The binder covers a patch of its target, an autophagy-related protein, where strands lie beside a helix and hydrophobic side chains are bordered by lysines and arginines. No experiments stand behind what follows: both the structures and the outcomes are computed predictions.

Target sequence: MTKSSFKQEHDFEKRRAEAARIREKYPDRIPVIVEKAERSDIPNIDKKKYLVPADLTVGQFVYVIRKRIKLSAEKAIFIFVDNVLPPTGAIMSTIYDENKDEDGFLYVTYSGENTFGCHELP

Starting minibinder, 69 residues: SLNLTPEEYRAVIDALFAIGIFFEENVLPKLSKKDRKKLKKIIKALEKILFALMREGGRYFWSEDEDDQ

In silico complex, binder last:
């Protein structure tokens, strides 16, 4: 079962058409879906869809997320892309090319928890 | 609108990111309580400018869902 609420709310063909239209209209942007990790107590983000400049670094994008959720500088935030913590210096377009979903969106999960490099096992 | 070229927008945005991150990570912890308070105000102003420039570029939000005040 998918855990993405964006995928649950929108069928695949609509998501694919939307991502393709964004890429055509804004070729220097990448379409990104930002969602909170399950059961993290970090604040919710108010917007899920972002058109991210292709040359933005991961660290710059994390800074934007911090300010969007108004997270204080003392609190940690971690992002996951396909179960990977990308390096802060990596370029978002490189991350996109390597990790985009089949629908054409890049899915990013954020969490305030810094101790869970491996998930809790049932 | 500031009438900047796309390259000028990118350069200023990158500079503001670098300054904001540098101030918070490398400068703020080294300052006295009084000077830290002053720098936090500067950082907030830079954040406002950075966010406005990213929004003015008109490209980081899907058009139908943006109503953030």
């Amino acid at each position: 079962m998918t855990k993405s609420s964006f995928k649950q709310e929108h069928d695949f063909e609509k998501r694919r058409a939307e991502a393709a239209r964004i890429r055509e209209k804004y070729p220097d942007r990448i379409p990104v879906i930002v969602e909170k990790a399950e059961r993290s107590d970090i604040p919710n983000i108010d917007k899920k869809k972002y058109l991210v400049p292709a040359d933005l670094t991961v660290g710059q994008f994390v800074y934007v997320i911090r300010k969007r959720i108004k997270l204080s500088a003392e609190k940690a935030i971690f992002i996951f892309v396909d179960n990977v913590l990308p390096p802060t210096g990596a370029i978002m377009s490189t991350i996109y090319d390597e990790n985009k979903d089949e629908d054409g969106f890049l899915y990013v999960t954020y969490s305030g928890e810094n101790t869970f490099g491996c998930h809790e096992l049932p | 609108s500031l009438n900047l070229t796309p390259e000028e927008y990118r350069a200023v945005i990158d500079a503001l990111f670098a300054i904001g991150i540098f101030f918070e990570e490398n400068v703020l912890p080294k300052l006295s309580k009084k000077d830290r308070k002053k720098l936090k105000k500067i950082i907030k102003a830079l954040e406002k400018i950075l966010f406005a420039l990213m929004r003015e570029g008109g490209r980081y939000f899907w058009s139908e869902d943006e109503d953030d005040q």

At the start, binder helix 1 sets F17 against target L56, Q60, Y63 and V64, and I21 against Y63. Its R10, D14 and E24 make polar contacts with target D55, Q60 and K67, respectively. Helix 2 lies against target Y63 and K67, while the following loop and helix 3 reach target Y50 and K47. Each variant is made from, and compared with, the parent sequence, meaning the best design so far. Mutations always refer to the binder.

## Variant 1: I21H

I21H, in helix 1, is predicted to be strongly deleterious. The isoleucine rests on target Y63, whereas the histidine variant cannot be placed reliably on the target. A polar imidazole is probably a poor substitute for an aliphatic group against that ring.

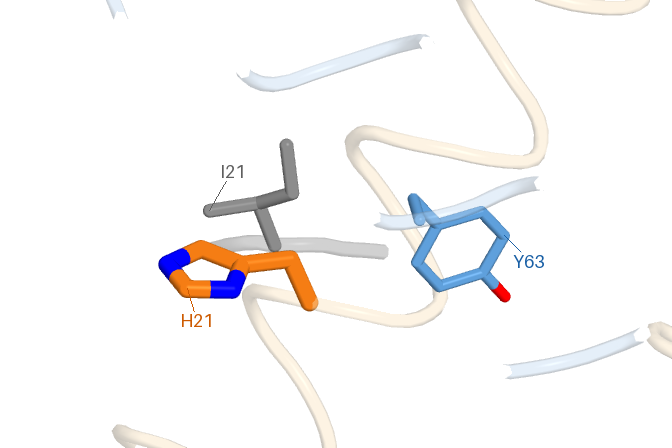
I21H beside target Y63, with the old side chain in gray, the new one in orange and target residues in blue. Dashes in these pictures mark polar contacts in a single prediction; the text follows the consensus of the predictions, so the two can differ.

## Variant 2: F51Y

The prediction for F51Y, in helix 2, is neutral, so F51 stays. Phenylalanine has no consistent partner here, and tyrosine only grazes target V64 and K67. Polar contacts appear elsewhere, including a salt bridge from binder R59 to target D55, but binder L50 leaves target Y63. These changes may cancel out.

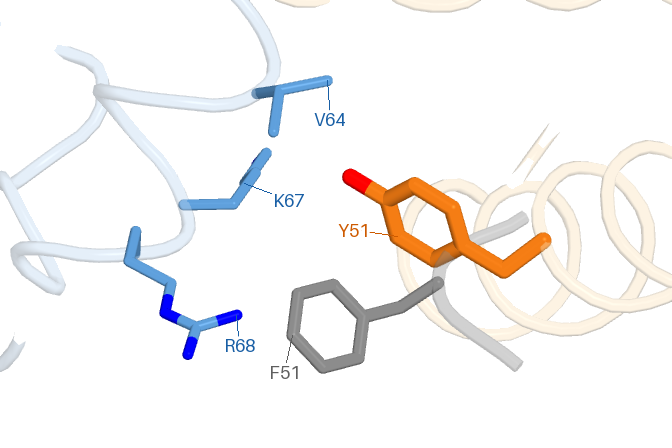
F51Y with target V64, K67 and R68.

## Variant 3: D65G

In helix 3, D65G is predicted to be highly deleterious. The aspartate has a backbone hydrogen bond with target K47, and with glycine no dependable binding mode emerges. Glycine may loosen the helix, and it also removes a negative charge beside a basic surface.

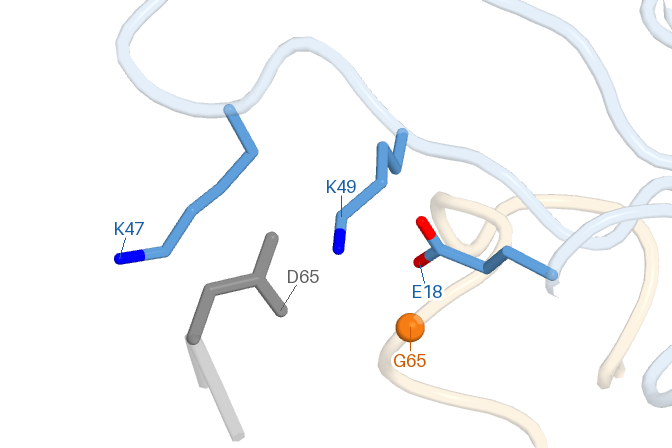
D65G laid onto the parent's pose, with target E18, K47 and K49.

## Variant 4: E47W

E47W comes out as strongly deleterious in the prediction. This helix 2 glutamate lies along target K67 and forms a salt bridge with it, while tryptophan leaves the binder's placement uncertain. Both the lost charge and the added bulk could contribute.

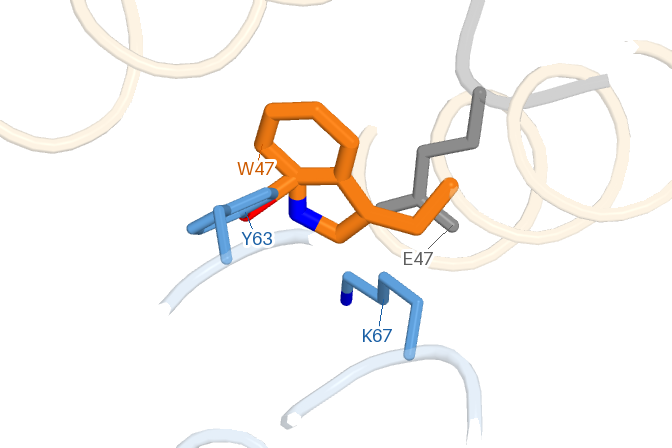
E47W near target Y63 and K67.

## Variant 5: F61V

The loop mutation F61V is predicted to be strongly beneficial and enters the parent sequence. Phenylalanine contacts target Y50, and valine reaches target V64 as well. Binder G58 and Y60 gain backbone hydrogen bonds to target R29, and binder R59 pairs with target D55. The compact side chain seems to let the whole loop settle against the target.

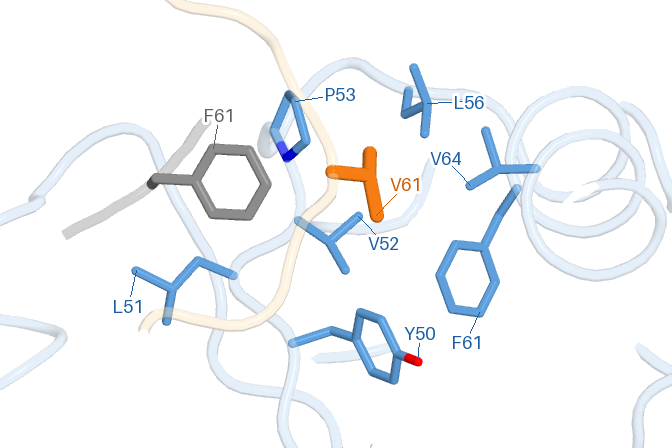
F61V, with the old binder laid onto the new pose, among target residues including Y50, P53 and V64.

## Variant 6: F51M

A deleterious effect is predicted for F51M. In the current parent sequence, binder F51 leans on target K67, but methionine finds no lasting contact. Binder W62 gains packing with target L51, apparently without compensating. A flat ring may suit the lysine's hydrocarbon stem, consistent with tyrosine being tolerated earlier.

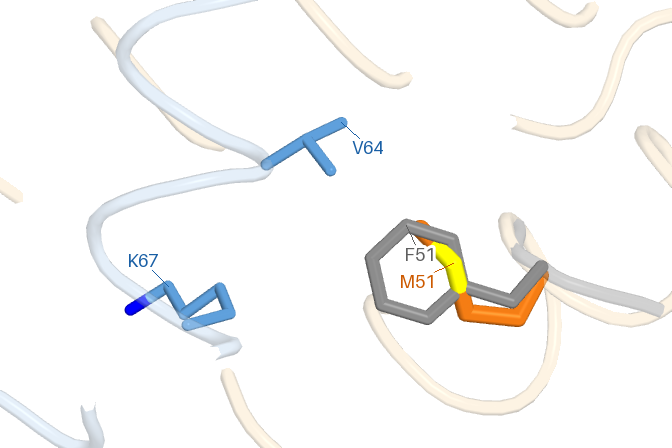
F51M beside target V64 and K67.

## Variant 7: V61M

Back in the loop, V61M is predicted to be deleterious. Valine touches target Y50 and V64, while methionine touches P53, V64 and the target's own F61. Binder S63 also loses its packing against target K47. Together with the phenylalanine result, this suggests that larger side chains seat the loop less well, even when they find hydrophobic partners.

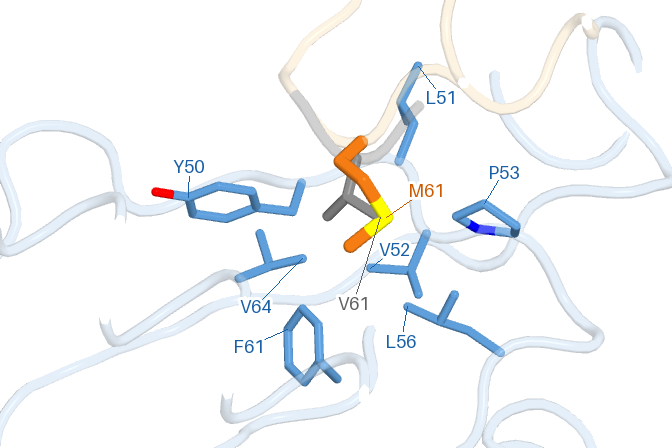
V61M among target residues including Y50, P53, F61 and V64.

## Variant 8: D67V

D67V, in helix 3, is predicted to be beneficial and is carried forward. Aspartate has no stable contact, whereas valine sits against target Y26 and L51. The likely gain is the covering of a nonpolar patch that a carboxylate suits poorly.

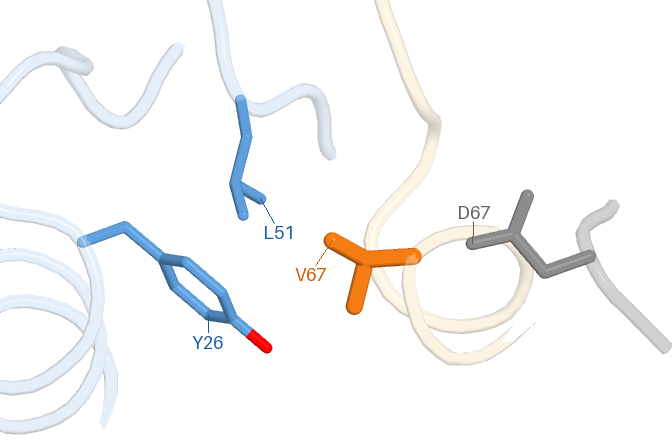
D67V with target Y26 and L51, the old binder laid onto the new pose.

## Variant 9: F17S, V61E and E64Y

Together, F17S, V61E and E64Y are predicted to be severely deleterious. In the parent sequence, F17 and V61 cover hydrophobic surface around target V64, and binder E64 in helix 3 forms salt bridges with target R21 and K49. The variant yields no convincing complex. Each mutation removes chemistry that plausibly matters, so none can be blamed alone.

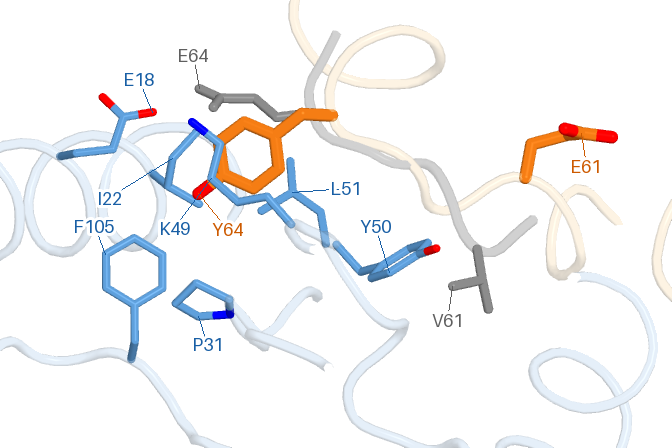
E64Y and V61E with target residues including E18, K49, Y50 and L51.

## Variant 10: E47Q

Swapping acid for amide with E47Q is deleterious in the prediction. Both side chains lie against target K67, and binder E24 even gains packing and a hydrogen bond with target Y63. Since size hardly changes, the probable cost is the loss of negative charge near the lysine.

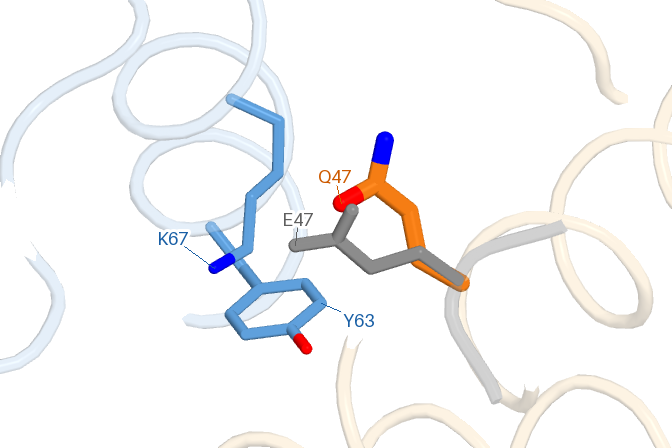
E47Q next to target Y63 and K67.

## Variant 11: M54G

For M54G, in helix 2, the predicted effect is strongly deleterious. Methionine only brushes target L56. Glycine loses that touch, and binder R10 stops packing against target D55. Such small contact changes hardly explain the result, though glycine may destabilize the helix or the binder's internal packing.

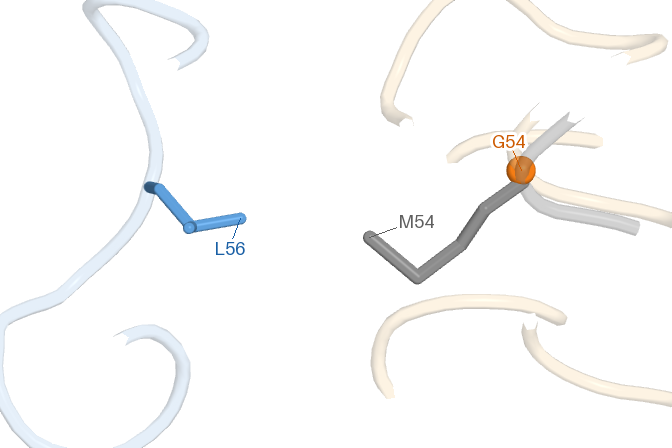
M54G beside target L56.

## Variant 12: E47D

E47D is predicted to be beneficial and joins the parent sequence. At this stage glutamate only packs against target K67. Aspartate keeps that contact, forms a salt bridge with the lysine, and adds packing and a hydrogen bond with target Y63, although binder V67 loses target L51. The shorter acid appears to position its charge better, an option that neither glutamine nor tryptophan offers.

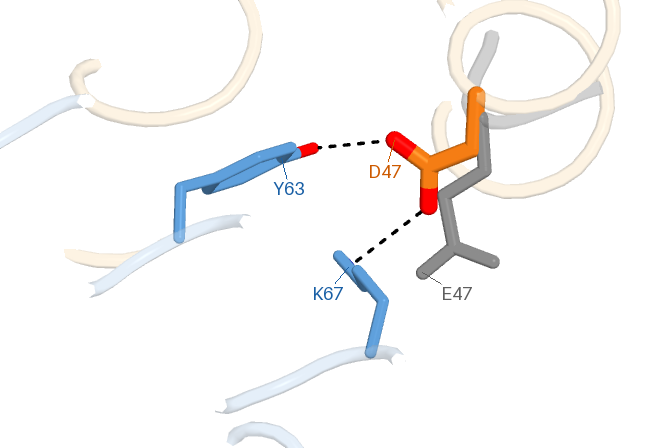
E47D with target Y63 and K67.

## Variant 13: F17Q

On its own, F17Q in helix 1 is predicted to be highly deleterious. The phenyl ring spans target L56, Q60, Y63 and V64. Glutamine retains only Q60, adding a hydrogen bond to its backbone, and binder R10 loses packing with target D55. That bond seems a poor trade for broad hydrophobic burial.

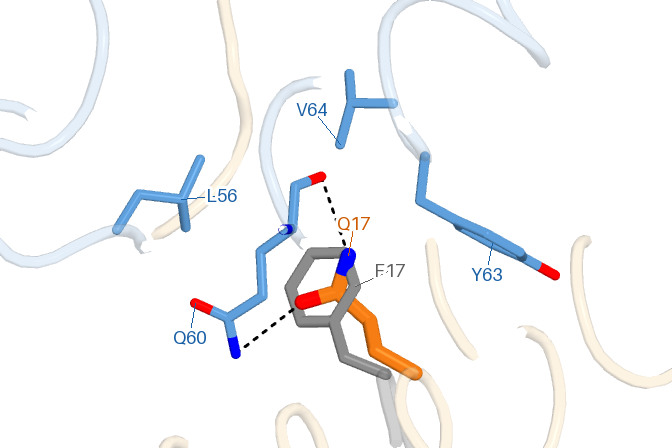
F17Q among target L56, Q60, Y63 and V64.

## Variant 14: I43Y

The helix 2 mutation I43Y is expected to be deleterious. Isoleucine lightly touches target Y63 and K67, while tyrosine hydrogen-bonds to Y63. Binder E24 gains packing with target Y63 and R66, but the salt bridge from binder K40 to target E74 disappears. Accommodating the larger ring may cost more than the new contacts return.

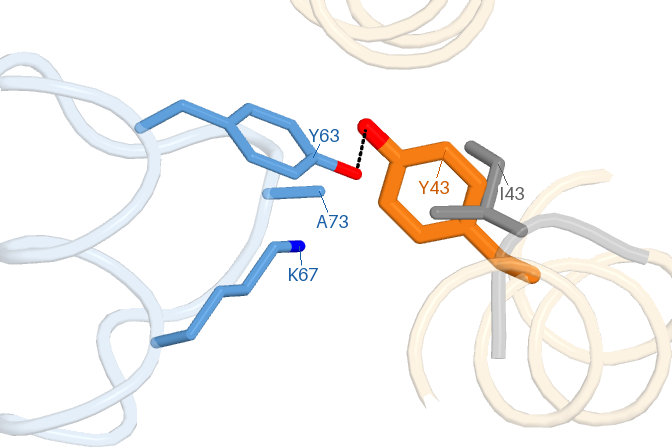
I43Y near target Y63, K67 and A73.

## Variant 15: I21T, S63R and D65L

Combining I21T, S63R and D65L is predicted to be strongly deleterious. Threonine only skims target Y63, and arginine trades serine's packing against target K47 and Y50 for glancing contacts. Leucine gives up the salt bridge to target K47 for packing with I22, K49 and L51 and backbone hydrogen bonding with K49. The binder shifts, and its W62 loses the backbone pairing with target L51. Disturbed loop alignment is a plausible cause, but the mutations cannot be separated.

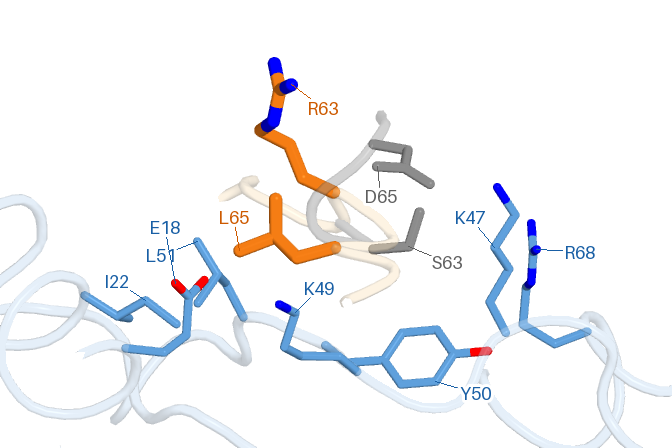
S63R and D65L with target residues including I22, K47, K49, Y50 and L51.

## Variant 16: D14N, E25K and W62G

D14N, E25K and W62G are jointly predicted to be beneficial, and all three pass into the parent sequence. In helix 1, asparagine preserves the hydrogen bond to target Q60, and position 25 has no regular partner before or after. In the loop, glycine keeps the backbone pairing with target L51.

Nearby, binder S63 exchanges packing against target K47 and Y50 for a hydrogen bond to K47, and binder V61 leaves Y50. Binder E64 gains a salt bridge to target K25 and a hydrogen bond to Y26. These polar contacts may explain the gain, but no single mutation can take the credit.

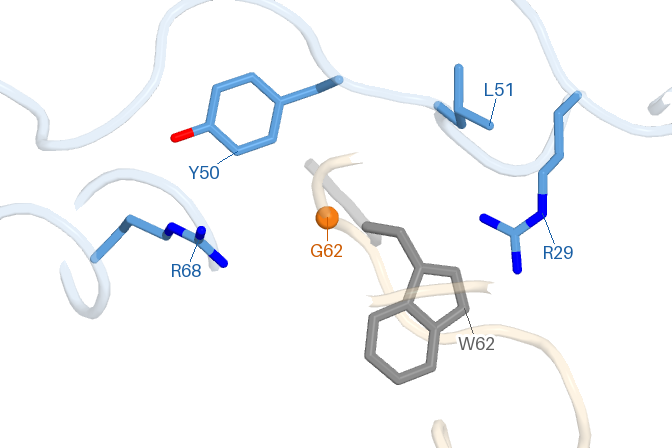
W62G with target R29, Y50, L51 and R68.

## Variant 17: G20L

A strongly deleterious outcome is predicted for G20L, in helix 1. Glycine is in marginal contact with target Y63. Leucine packs against it, but the binder adopts a different pose. Presumably the original arrangement leaves too little room for a bulky side chain.

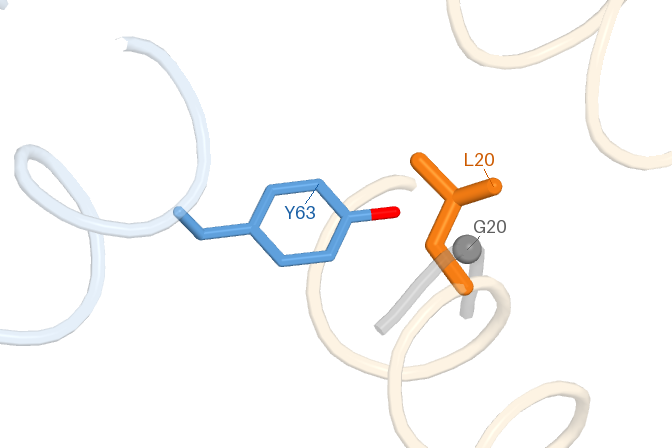
G20L beside target Y63, with the old binder laid onto the new pose.

## Variant 18: F17N, R36V and F51N

As a set, F17N, R36V and F51N are predicted to be severely deleterious. Binder N17 only grazes target Q60 and Y63 where phenylalanine packs broadly. In helix 2, V36 loses arginine's faint contact with target E74, and N51 loses the packing against target K67. The binder also shifts. Earlier single mutations make both aromatic losses plausible causes, though their shares are unknown.

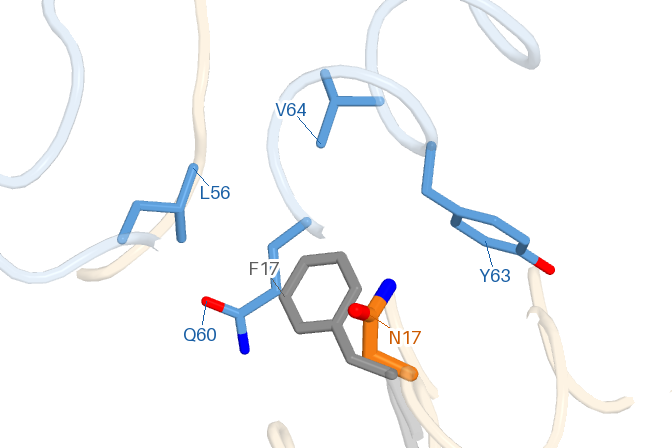
F17N among target L56, Q60, Y63 and V64.

## What this target wants from a binder

The best design carries D14N, E25K, E47D, F61V, W62G and D67V. It is predicted to be far better than the start, and its interface is modelled with confidence.

Final sequence: SLNLTPEEYRAVINALFAIGIFFEKNVLPKLSKKDRKKLKKIIKALDKILFALMREGGRYVGSEDEVDQ

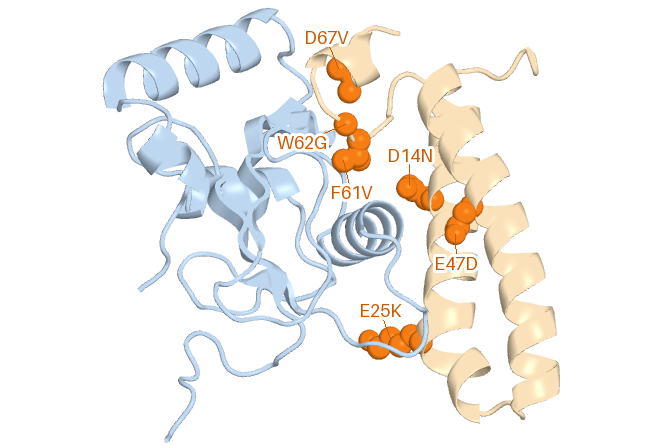
The final complex, with the target in pale blue, the binder in pale orange and side chains that differ from the start as orange spheres.

The predictions favor a hydrophobic center over target L56, Y63 and V64, with phenylalanine at binder position 17, isoleucine at 21 and a compact valine at 61. Beside it, target K67 is best served by a short acid at binder position 47, which also hydrogen-bonds to target Y63, and by an aromatic ring at binder position 51. Binder G20 and M54 are worth keeping despite their slight contacts.

Along the target's strands, the favored loop makes backbone hydrogen bonds to target R29 and L51, and binder position 62 needs no side chain to do so. A valine at binder position 67 adds nonpolar contact. Around the edge, binder E64, D65 and E66 pair with the target's basic residues, while binder R10 and R59 pair with target D55.

The predictions argue against polar replacements at binder positions 17 and 21, extra bulk at 20, 43 and 61, loss of the charge at 47, and glycine at the helical positions 54 and 65. They also suggest judging any new contact by what it displaces, since several variants gain contacts and still fare worse.